Antibody substitutions at a helical site on a cytoplasmic protein

The target, a cytoplasmic protein: MLEIFKKLIGDKKEYRMMMARVAALSEDYQFVFKKIQNYMWNFSTGNGMDMLHIQYELIDLFEAGAAEGRQVLDITGEDVASFADELVANAKTYVSKYREDLNESIMKKLRKK

The starting antibody Fv: VH: QVQLQESGPGLVKPSETLSLTCTVSGFSISRIYLHWVRQAPGKGLEWLGVINSNGLRKYNTPFTSRLTISVDTSKNQFSLKLSSVTAADTAVYYCARKTRDNTFHWGQGTLVTVSS VL: EIVLTQSPDFQSVTPKEKVTITCRASQSVLSSLHWYQQKPDQSPKLLIKVANTLESGIPSRFSGSGSGTDFTLTINSLEAEDAATYYCQQGTLLSATFGQGTKLEIK

Predicted starting complex, target first:
């Protein structure tokens, strides 16, 4: 998990800054963030691009909630899994792009036309 | 499929509050992220802020003191209020829904002129 | 705060020529960069989403490329109806940033 994010970001400073944003949240926000990460790992596909996209979205949502003084469950709702599932659906656009690129490159070479 | 319609007064006097409504139809607003974007005549697109159906909101920094965005889920309506307006606030105002690709579905826009 | 800087601000172009517009982000947006066309008195129209995916109904002369911080919109054989202002956009569910726009006019 950690090595994939380092590779995808390509900049150790940017990765550390991303994790510092999480660390600045309250303990309840950090707990739920980690639980959502672990939950979403079971749905990871491809090269981890979907997971990186989800990390940025989740951090943005939690920071906005914290800035308004909201509790973390006010952001996610009580059905935290449904909230996480919607973020996974949002991130699948990147996986679909890689699937299309794979098919296109193979068809370009093998289709002789 | 999703329709977004801005409405409100086309003319607002300086120092008063600009007030607009965005009505959403053909879609439940129970997980929608509704953004407001404006465009002064001859100028570029300027993001104002966002609200989701739970009332979670974020404003562009220059507008944090004057802007209020709200939602009324029972009416499928989002509202924008911009206080203490000047001629610089003359613009076409759009409401726009964020898609799953983080693109926008735009309303038609409504021109608001700030003038005496 | 992610800033998008387009280049050029304005270009007068000849029909049938290739046009290239760039958008540079102040920090990585991965592939989450989109292109819109806007004609006078109209809402912006989505052309390209997620860096390089052509929106349904958009002519194939439009293409997008790039990732990270540097992105390009290309029009391969400009037509008169392509005279418009073009914007790049990035954002998350709770944010959006637009480039300052590139106005194309026909010579």
């Amino acid at each position: 998990m950690l090595e994939i994010f380092k590779k995808l970001i390509g900049d150790k400073k940017e990765y550390r800054m991303m994790m510092a944003r999480v660390a600045a949240l309250s303990e309840d926000y950090q707990f739920v963030f980690k639980k959502i990460q672990n939950y979403m790992w079971n749905f990871s596909t491809g090269n981890g691009m979907d997971m990186l996209h989800i990390q940025y979205e989740l951090i943005d949502l939690f920071e906005a909630g914290a800035a308004e003084g909201r509790q973390v469950l006010d952001i996610t709702g009580e059905d935290v899994a449904s909230f996480a599932d919607e973020l996974v659906a949002n991130a699948k656009t990147y996986v679909s792009k890689y699937r299309e690129d794979l098919n296109e490159s193979i068809m370009k070479k093998l289709r002789k036309k | 499929q999703v329709q977004l319609q801005e409405s409100g007064p086309g003319l607002v006097k300086p120092s008063e509050t600009l007030s607009l409504t965005c009505t959403v139809s053909g879609f439940s607003i129970s997980r929608i992220y509704l953004h407001w974007v404006r465009q002064a005549p001859g100028k570029g697109l300027e993001w104002l802020g966002v609200i989701n159906s739970n009332g979670l909101r974020k404003y562009n920094t220059p507008f944090t003191s004057r802007l209020t965005i709200s939602v009324d889920t029972s009416k499928n309506q989002f509202s924008l209020k911009l206080s203490s307006v000047t001629a610089a606030d003359t613009a076409v105002y759009y409401c726009a829904r964020k898609t799953r690709d983080n693109t926008f579905h735009w309303g038609q826009g409504t021109l608001v002129t700030v003038s005496s | 705060e992610i800033v998008l800087t387009q280049s050029p601000d304005f270009q007068s172009v000849t029909p049938k020529e290739k046009v290239t517009i760039t958008c540079r982000a102040s920090q990585s947006v991965l592939s989450s960069l989109h292109w819109y066309q806007q004609k006078p008195d109209q809402s912006p129209k989505l052309l390209i989403k997620v860096a390089n995916t052509l929106e349904s109904g958009i002519p194939s002369r439009f293409s997008g490329s790039g990732s990270g911080t540097d992105f390009t919109l290309t029009i391969n054989s400009l037509e008169a109806e392509d005279a418009a202002t073009y914007y790049c956009q990035q954002g998350t569910l709770l944010s959006a940033t637009f480039g300052q726009g590139t106005k194309l006019e026909i010579k």

The site is mostly helical. Target Leu61, Ala64 and Ile75 offer a hydrophobic patch among acidic Glu57, Asp60, Glu68 and Glu86, while loops supply Arg70 and Lys92 to Tyr94. HC and LC mark the antibody's heavy and light chains, each numbered sequentially; residues without a chain label belong to the target.

Each step alters the template, the best design so far, initially the starting Fv. All structures and binding effects here are computed, and only experiments could confirm them.

1. Q: HC Arg57, in CDR-H2, hydrogen-bonds to Glu68 through its backbone and lies near positively charged Arg70. What does HC Arg57His do?

A: Computed binding stays about level, and the template is unchanged. Histidine keeps the backbone bond and adds a side-chain hydrogen bond to Glu68, with no evident benefit.

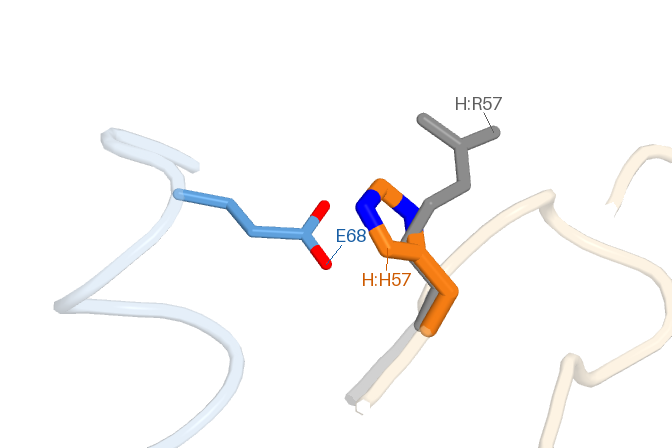
HC Arg57His beside Glu68, with the old side chain gray, the new one orange and target residues blue. Here and below, any dashes link polar atoms that lie close in one sampled model; a bond that most other predictions lack is treated as absent in the text.

2. Q: HC Leu56 rests against Ala64 and Ile75, while LC Thr92, in CDR-L3, touches Glu57 and hydrogen-bonds to Asp60. How does HC Leu56Val + LC Thr92Ser fare?

A: It is a comparable predicted binder and is not kept. Valine retains Ile75, but serine only grazes the two acids. HC Asn54 gains a hydrogen bond to the Ile75 backbone while HC Asn102 loses one to Glu57, so gains and losses may cancel.

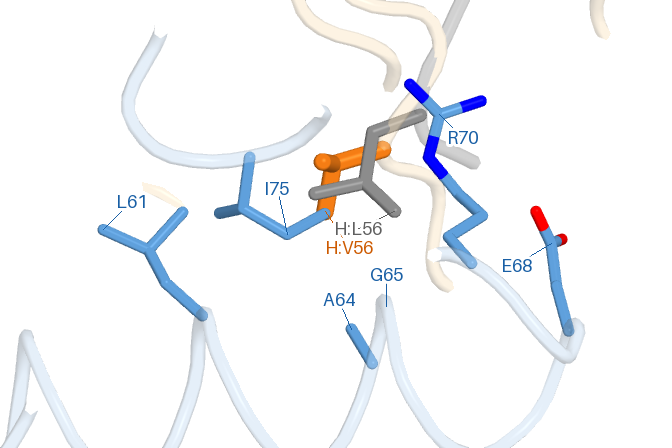
HC Leu56Val with Leu61, Ala64 and Ile75.

3. Q: HC Tyr33, in CDR-H1, lies against Leu61, and LC Leu93 meets Glu57 through packing and a backbone hydrogen bond. What follows from HC Tyr33Glu + LC Leu93Thr?

A: Computed binding goes down sharply, leaving no reliable bound model. A carboxylate probably suits Leu61 poorly, but either substitution could be responsible.

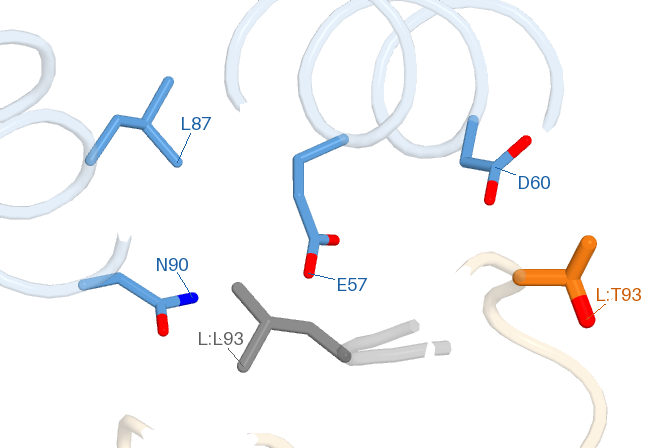
LC Leu93Thr overlaid on the template's pose, near Glu57 and Asp60.

4. Q: HC Arg100, in CDR-H3, hydrogen-bonds to the Ala89 backbone. What about HC Arg100Leu?

A: This is expected to hurt greatly, and the antibody's placement becomes uncertain. Leucine may put a greasy group against polar backbone atoms that prefer water or a polar partner.

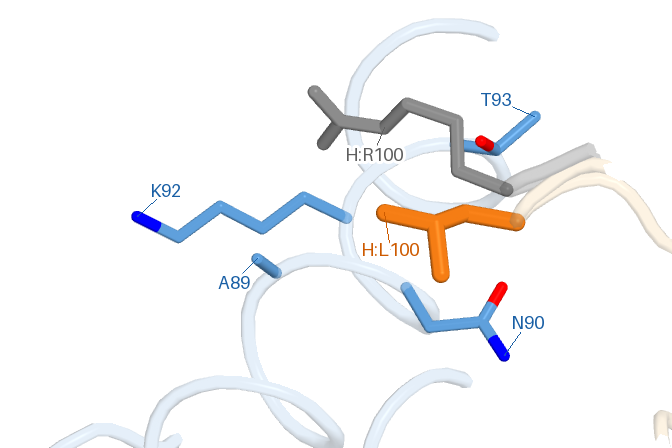
HC Arg100Leu overlaid on the template's pose, near Ala89 and Asn90.

5. Q: HC Arg31 packs against Glu86 and forms a salt bridge with it. Does HC Arg31Ile change anything?

A: Predicted binding hardly moves, so the template stands. Isoleucine hydrogen-bonds to Glu86 through its backbone, and HC Arg100 gains contact with Asn90, perhaps offsetting the lost salt bridge.

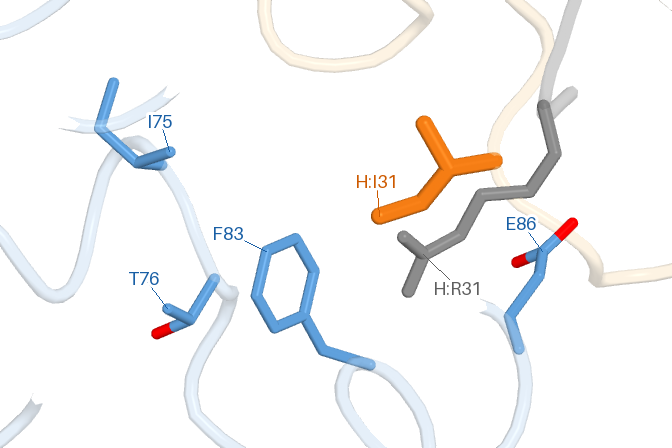
HC Arg31Ile with Phe83 and Glu86.

6. Q: LC Thr92 sits against Glu57 and Asp60, hydrogen-bonding to the latter. How does LC Thr92His compare?

A: It is a poorer predicted binder, with no dependable contacts to inspect. The ring may be too large for a place that accommodates threonine or serine.

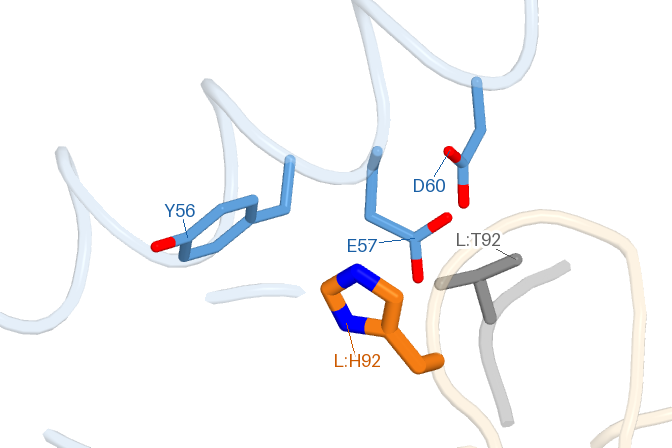
LC Thr92His overlaid on the template's pose, near Tyr56, Glu57 and Asp60.

7. Q: HC Leu56 covers Ala64 and Ile75. What happens with HC Leu56Glu?

A: Computed binding falls steeply, and no trustworthy pose emerges. Burying a negative charge on a hydrophobic patch near Glu68 is the likely cost.

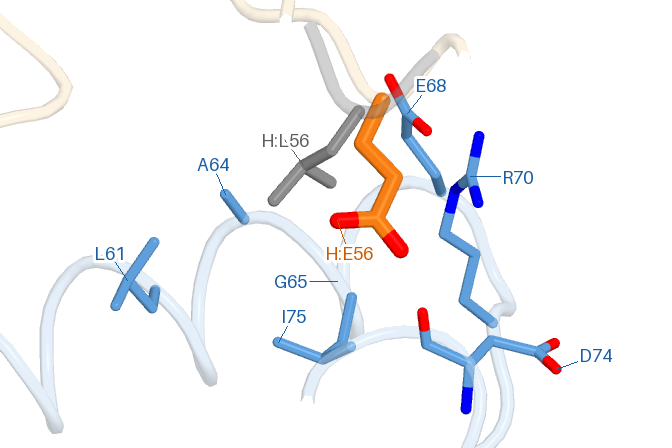
HC Leu56Glu overlaid on the template's pose, near Ala64, Glu68 and Ile75.

8. Q: HC Arg31 pairs with Glu86, and the HC Arg57 backbone bonds to Glu68. What does HC Arg31Leu + HC Arg57Trp bring?

A: The pair is expected to hurt badly, and its binding geometry is unresolved. Each arginine was replaceable alone, so tryptophan's bulk, leucine's shape or losing two positive charges at an acidic site could be to blame.

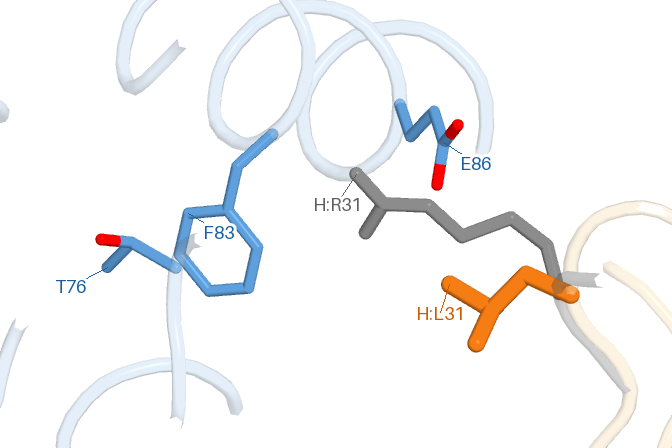
HC Arg31Leu overlaid on the template's pose, near Phe83 and Glu86.

9. Q: LC Thr92 offers its hydroxyl to Asp60. What is the effect of LC Thr92Ile?

A: The variant is a far poorer predicted binder and cannot be placed reliably. Isoleucine branches like threonine but is larger and lacks the hydroxyl, suggesting that this acidic spot prefers a small polar partner.

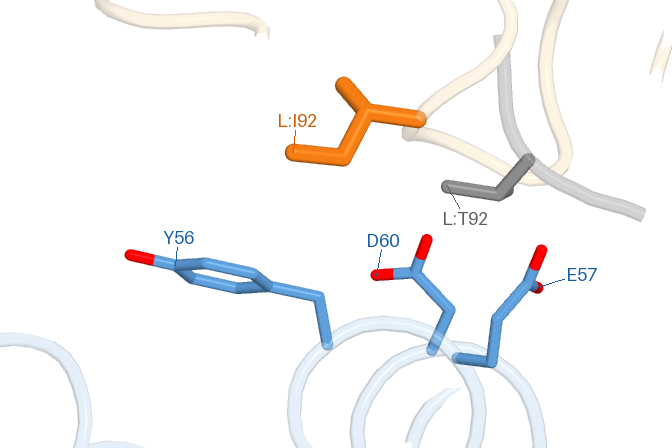
LC Thr92Ile overlaid on the template's pose, near Glu57 and Asp60.

10. Q: The backbone of HC Gly55 hydrogen-bonds to Arg70. How does HC Gly55Asp do?

A: Computed binding goes down, and the pose is uncertain. Aspartate could in principle pair with Arg70, but CDR-H2 may need glycine's backbone freedom here.

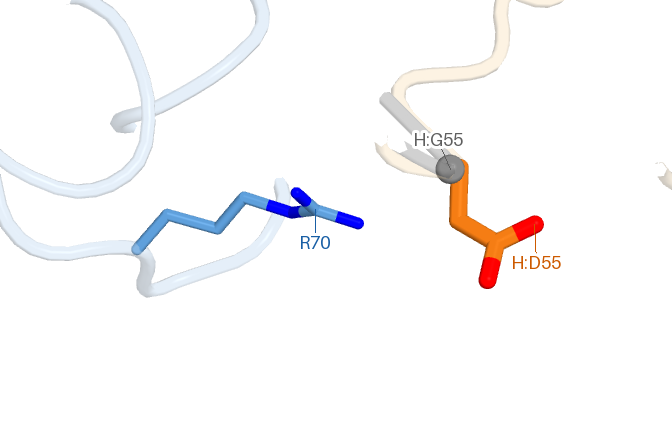
HC Gly55Asp with Arg70.

11. Q: HC Arg100 bonds to the Ala89 backbone, and LC Val50, in CDR-L2, touches Thr93 and Tyr94. What comes of HC Arg100Asp + LC Val50Tyr?

A: Little change is predicted, and neither substitution is carried forward. Tyrosine keeps both contacts, while aspartate merely brushes Ala89, Asn90 and Thr93. A polar replacement may be easier to tolerate than the leucine of step 4, or tyrosine may compensate.

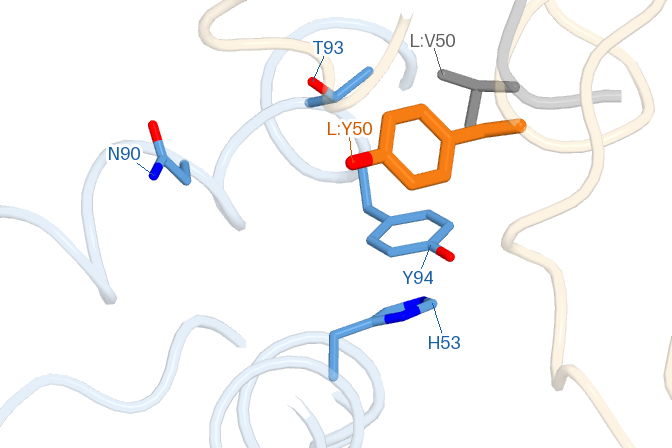
LC Val50Tyr with Thr93 and Tyr94.

12. Q: HC Asp101, in CDR-H3, touches Thr93 and hydrogen-bonds to it. What does HC Asp101Arg do?

A: Computed binding goes up greatly, and this becomes the template. Arginine still touches Thr93, bonds to the Lys92 backbone and makes a backbone-to-backbone hydrogen bond with Asn90. HC Asn102 also gains a bond to Asn90, though LC Val50 loses Tyr94. A long, positive donor probably suits the exposed carbonyls where this helix ends.

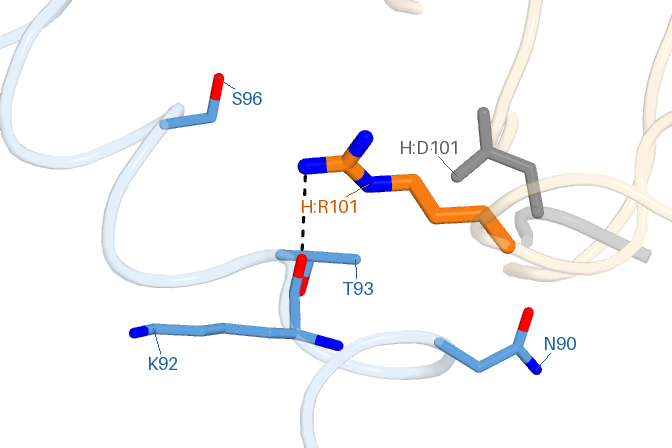
HC Asp101Arg with Asn90, Lys92 and Thr93.

13. Q: HC Arg101 now engages Asn90, Lys92 and Thr93. Where does HC Arg101Ser lead?

A: It is expected to hurt, so arginine stays. Serine makes no lasting target contact, presumably for lack of reach, although HC Arg100 settles against Asn90.

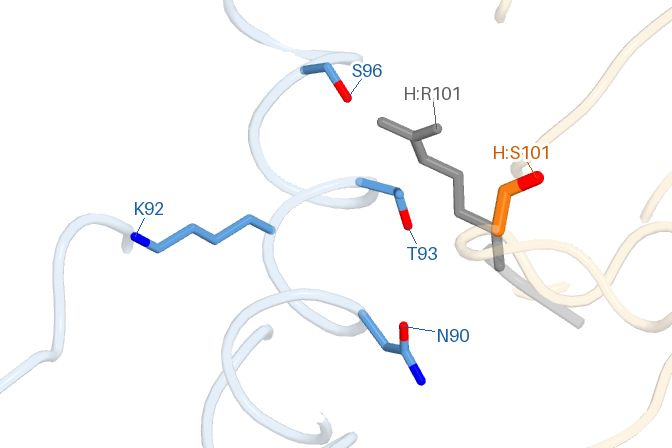
HC Arg101Ser with Asn90, Lys92 and Thr93.

14. Q: In the template, HC Leu56 contacts Ala64 and Ile75, and LC Leu30, in CDR-L1, contacts Met49. How does HC Leu56Val + LC Leu30Tyr fare?

A: It is a better predicted binder, and both substitutions enter the template. Valine keeps Ile75, and tyrosine only skims Glu14 and His53. HC Arg57 trades its backbone bond to Glu68 for packing and a salt bridge, while LC Leu94 gains contact with Asp60. These shifts may explain the gain, which cannot be assigned to either substitution alone.

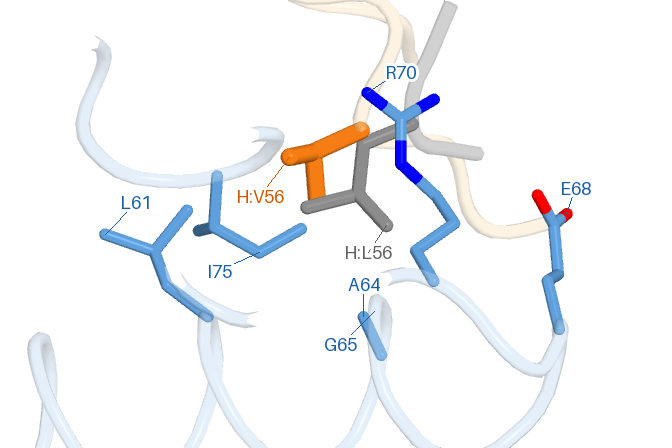
HC Leu56Val with Ala64, Glu68 and Ile75.

15. Q: HC Arg101 shares a backbone hydrogen bond with Asn90 and leans on Thr93. What does HC Arg101Asp do in this template?

A: Computed binding drops a long way, with no well-defined complex, and arginine is retained. This mirrors step 12 and suggests that a short, negative side chain matches the helix-end carbonyls poorly.

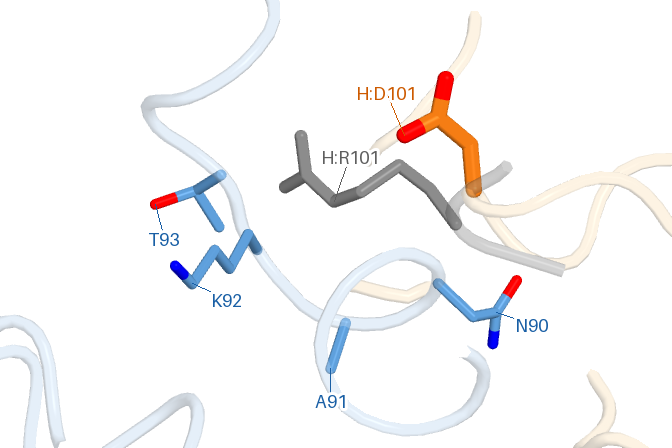
HC Arg101Asp overlaid on the template's pose, near Asn90 to Thr93.

16. Q: HC Ile29, in CDR-H1, makes only glancing contact with Glu86. What about HC Ile29Tyr?

A: It is expected to help and joins the template. Tyrosine also scarcely reaches Glu86, so direct contacts do not explain the result. HC Arg57 no longer lies close to Arg70, which may ease repulsion.

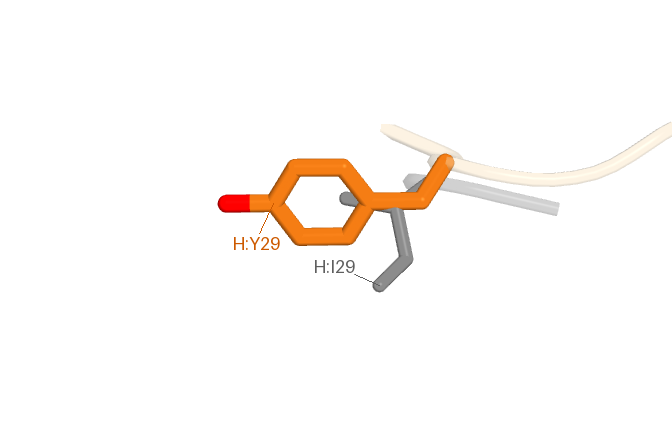
HC Ile29Tyr, with no target residue near enough to draw.

17. Q: HC Tyr33 packs against Leu61. What happens with HC Tyr33Arg?

A: The result is a much poorer predicted binder with no reliable pose, so tyrosine stays. Despite the site's many acids, Leu61 probably favors an aromatic face over a charge.

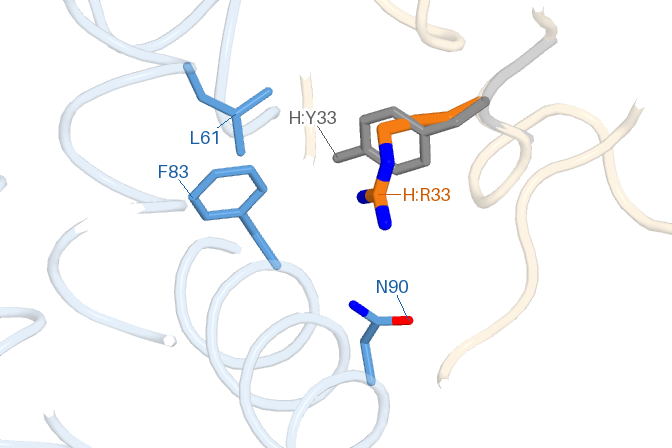
HC Tyr33Arg overlaid on the template's pose, near Leu61, Phe83 and Asn90.

The best design carries HC Ile29Tyr + HC Leu56Val + HC Asp101Arg + LC Leu30Tyr. It is a far better predicted binder than the start, with a confidently modelled interface.

Its sequence: VH: QVQLQESGPGLVKPSETLSLTCTVSGFSYSRIYLHWVRQAPGKGLEWLGVINSNGVRKYNTPFTSRLTISVDTSKNQFSLKLSSVTAADTAVYYCARKTRRNTFHWGQGTLVTVSS VL: EIVLTQSPDFQSVTPKEKVTITCRASQSVYSSLHWYQQKPDQSPKLLIKVANTLESGIPSRFSGSGSGTDFTLTINSLEAEDAATYYCQQGTLLSATFGQGTKLEIK

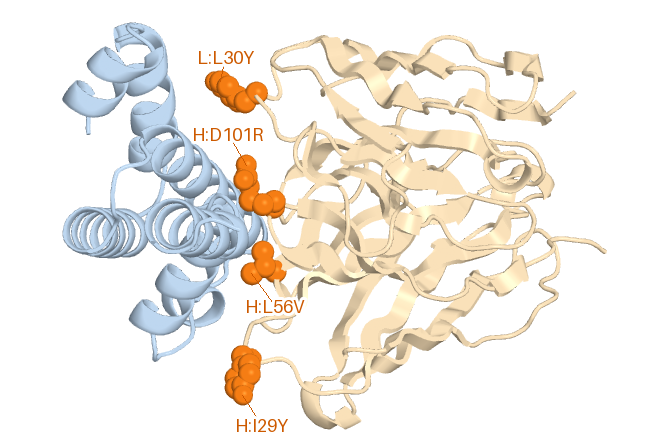
The final complex, with the target pale blue, the antibody pale orange and side chains that differ from the start as orange spheres.

The predictions most clearly favor arginine at HC 101, within a polar CDR-H3. In the final model it bonds to Asn90 through its backbone and touches Ala91, while HC Arg100 bonds to the Ala89 and Lys92 backbones and HC Asn102 bridges Glu57 and Asn90.

Over the hydrophobic patch, they favor uncharged packing: HC Tyr33, HC Val56 and LC Leu94 cover Leu61, and the valine also meets Ile75. Around it, they favor glycine at HC 55, a small hydroxyl side chain at LC 92 and tyrosine at HC 29. LC Tyr30, which ends up against Met49 and His53, is supported only together with HC Val56. HC Arg31 and HC Arg57 form salt bridges with Glu86 and Glu68, though each tolerates a single replacement in the starting design.

The predictions disfavor charge at HC 33, acids at HC 55, 56 and 101, leucine at HC 100 and larger side chains at LC 92. Even on this acidic site, positive charge is expected to help only where the local chemistry suits it.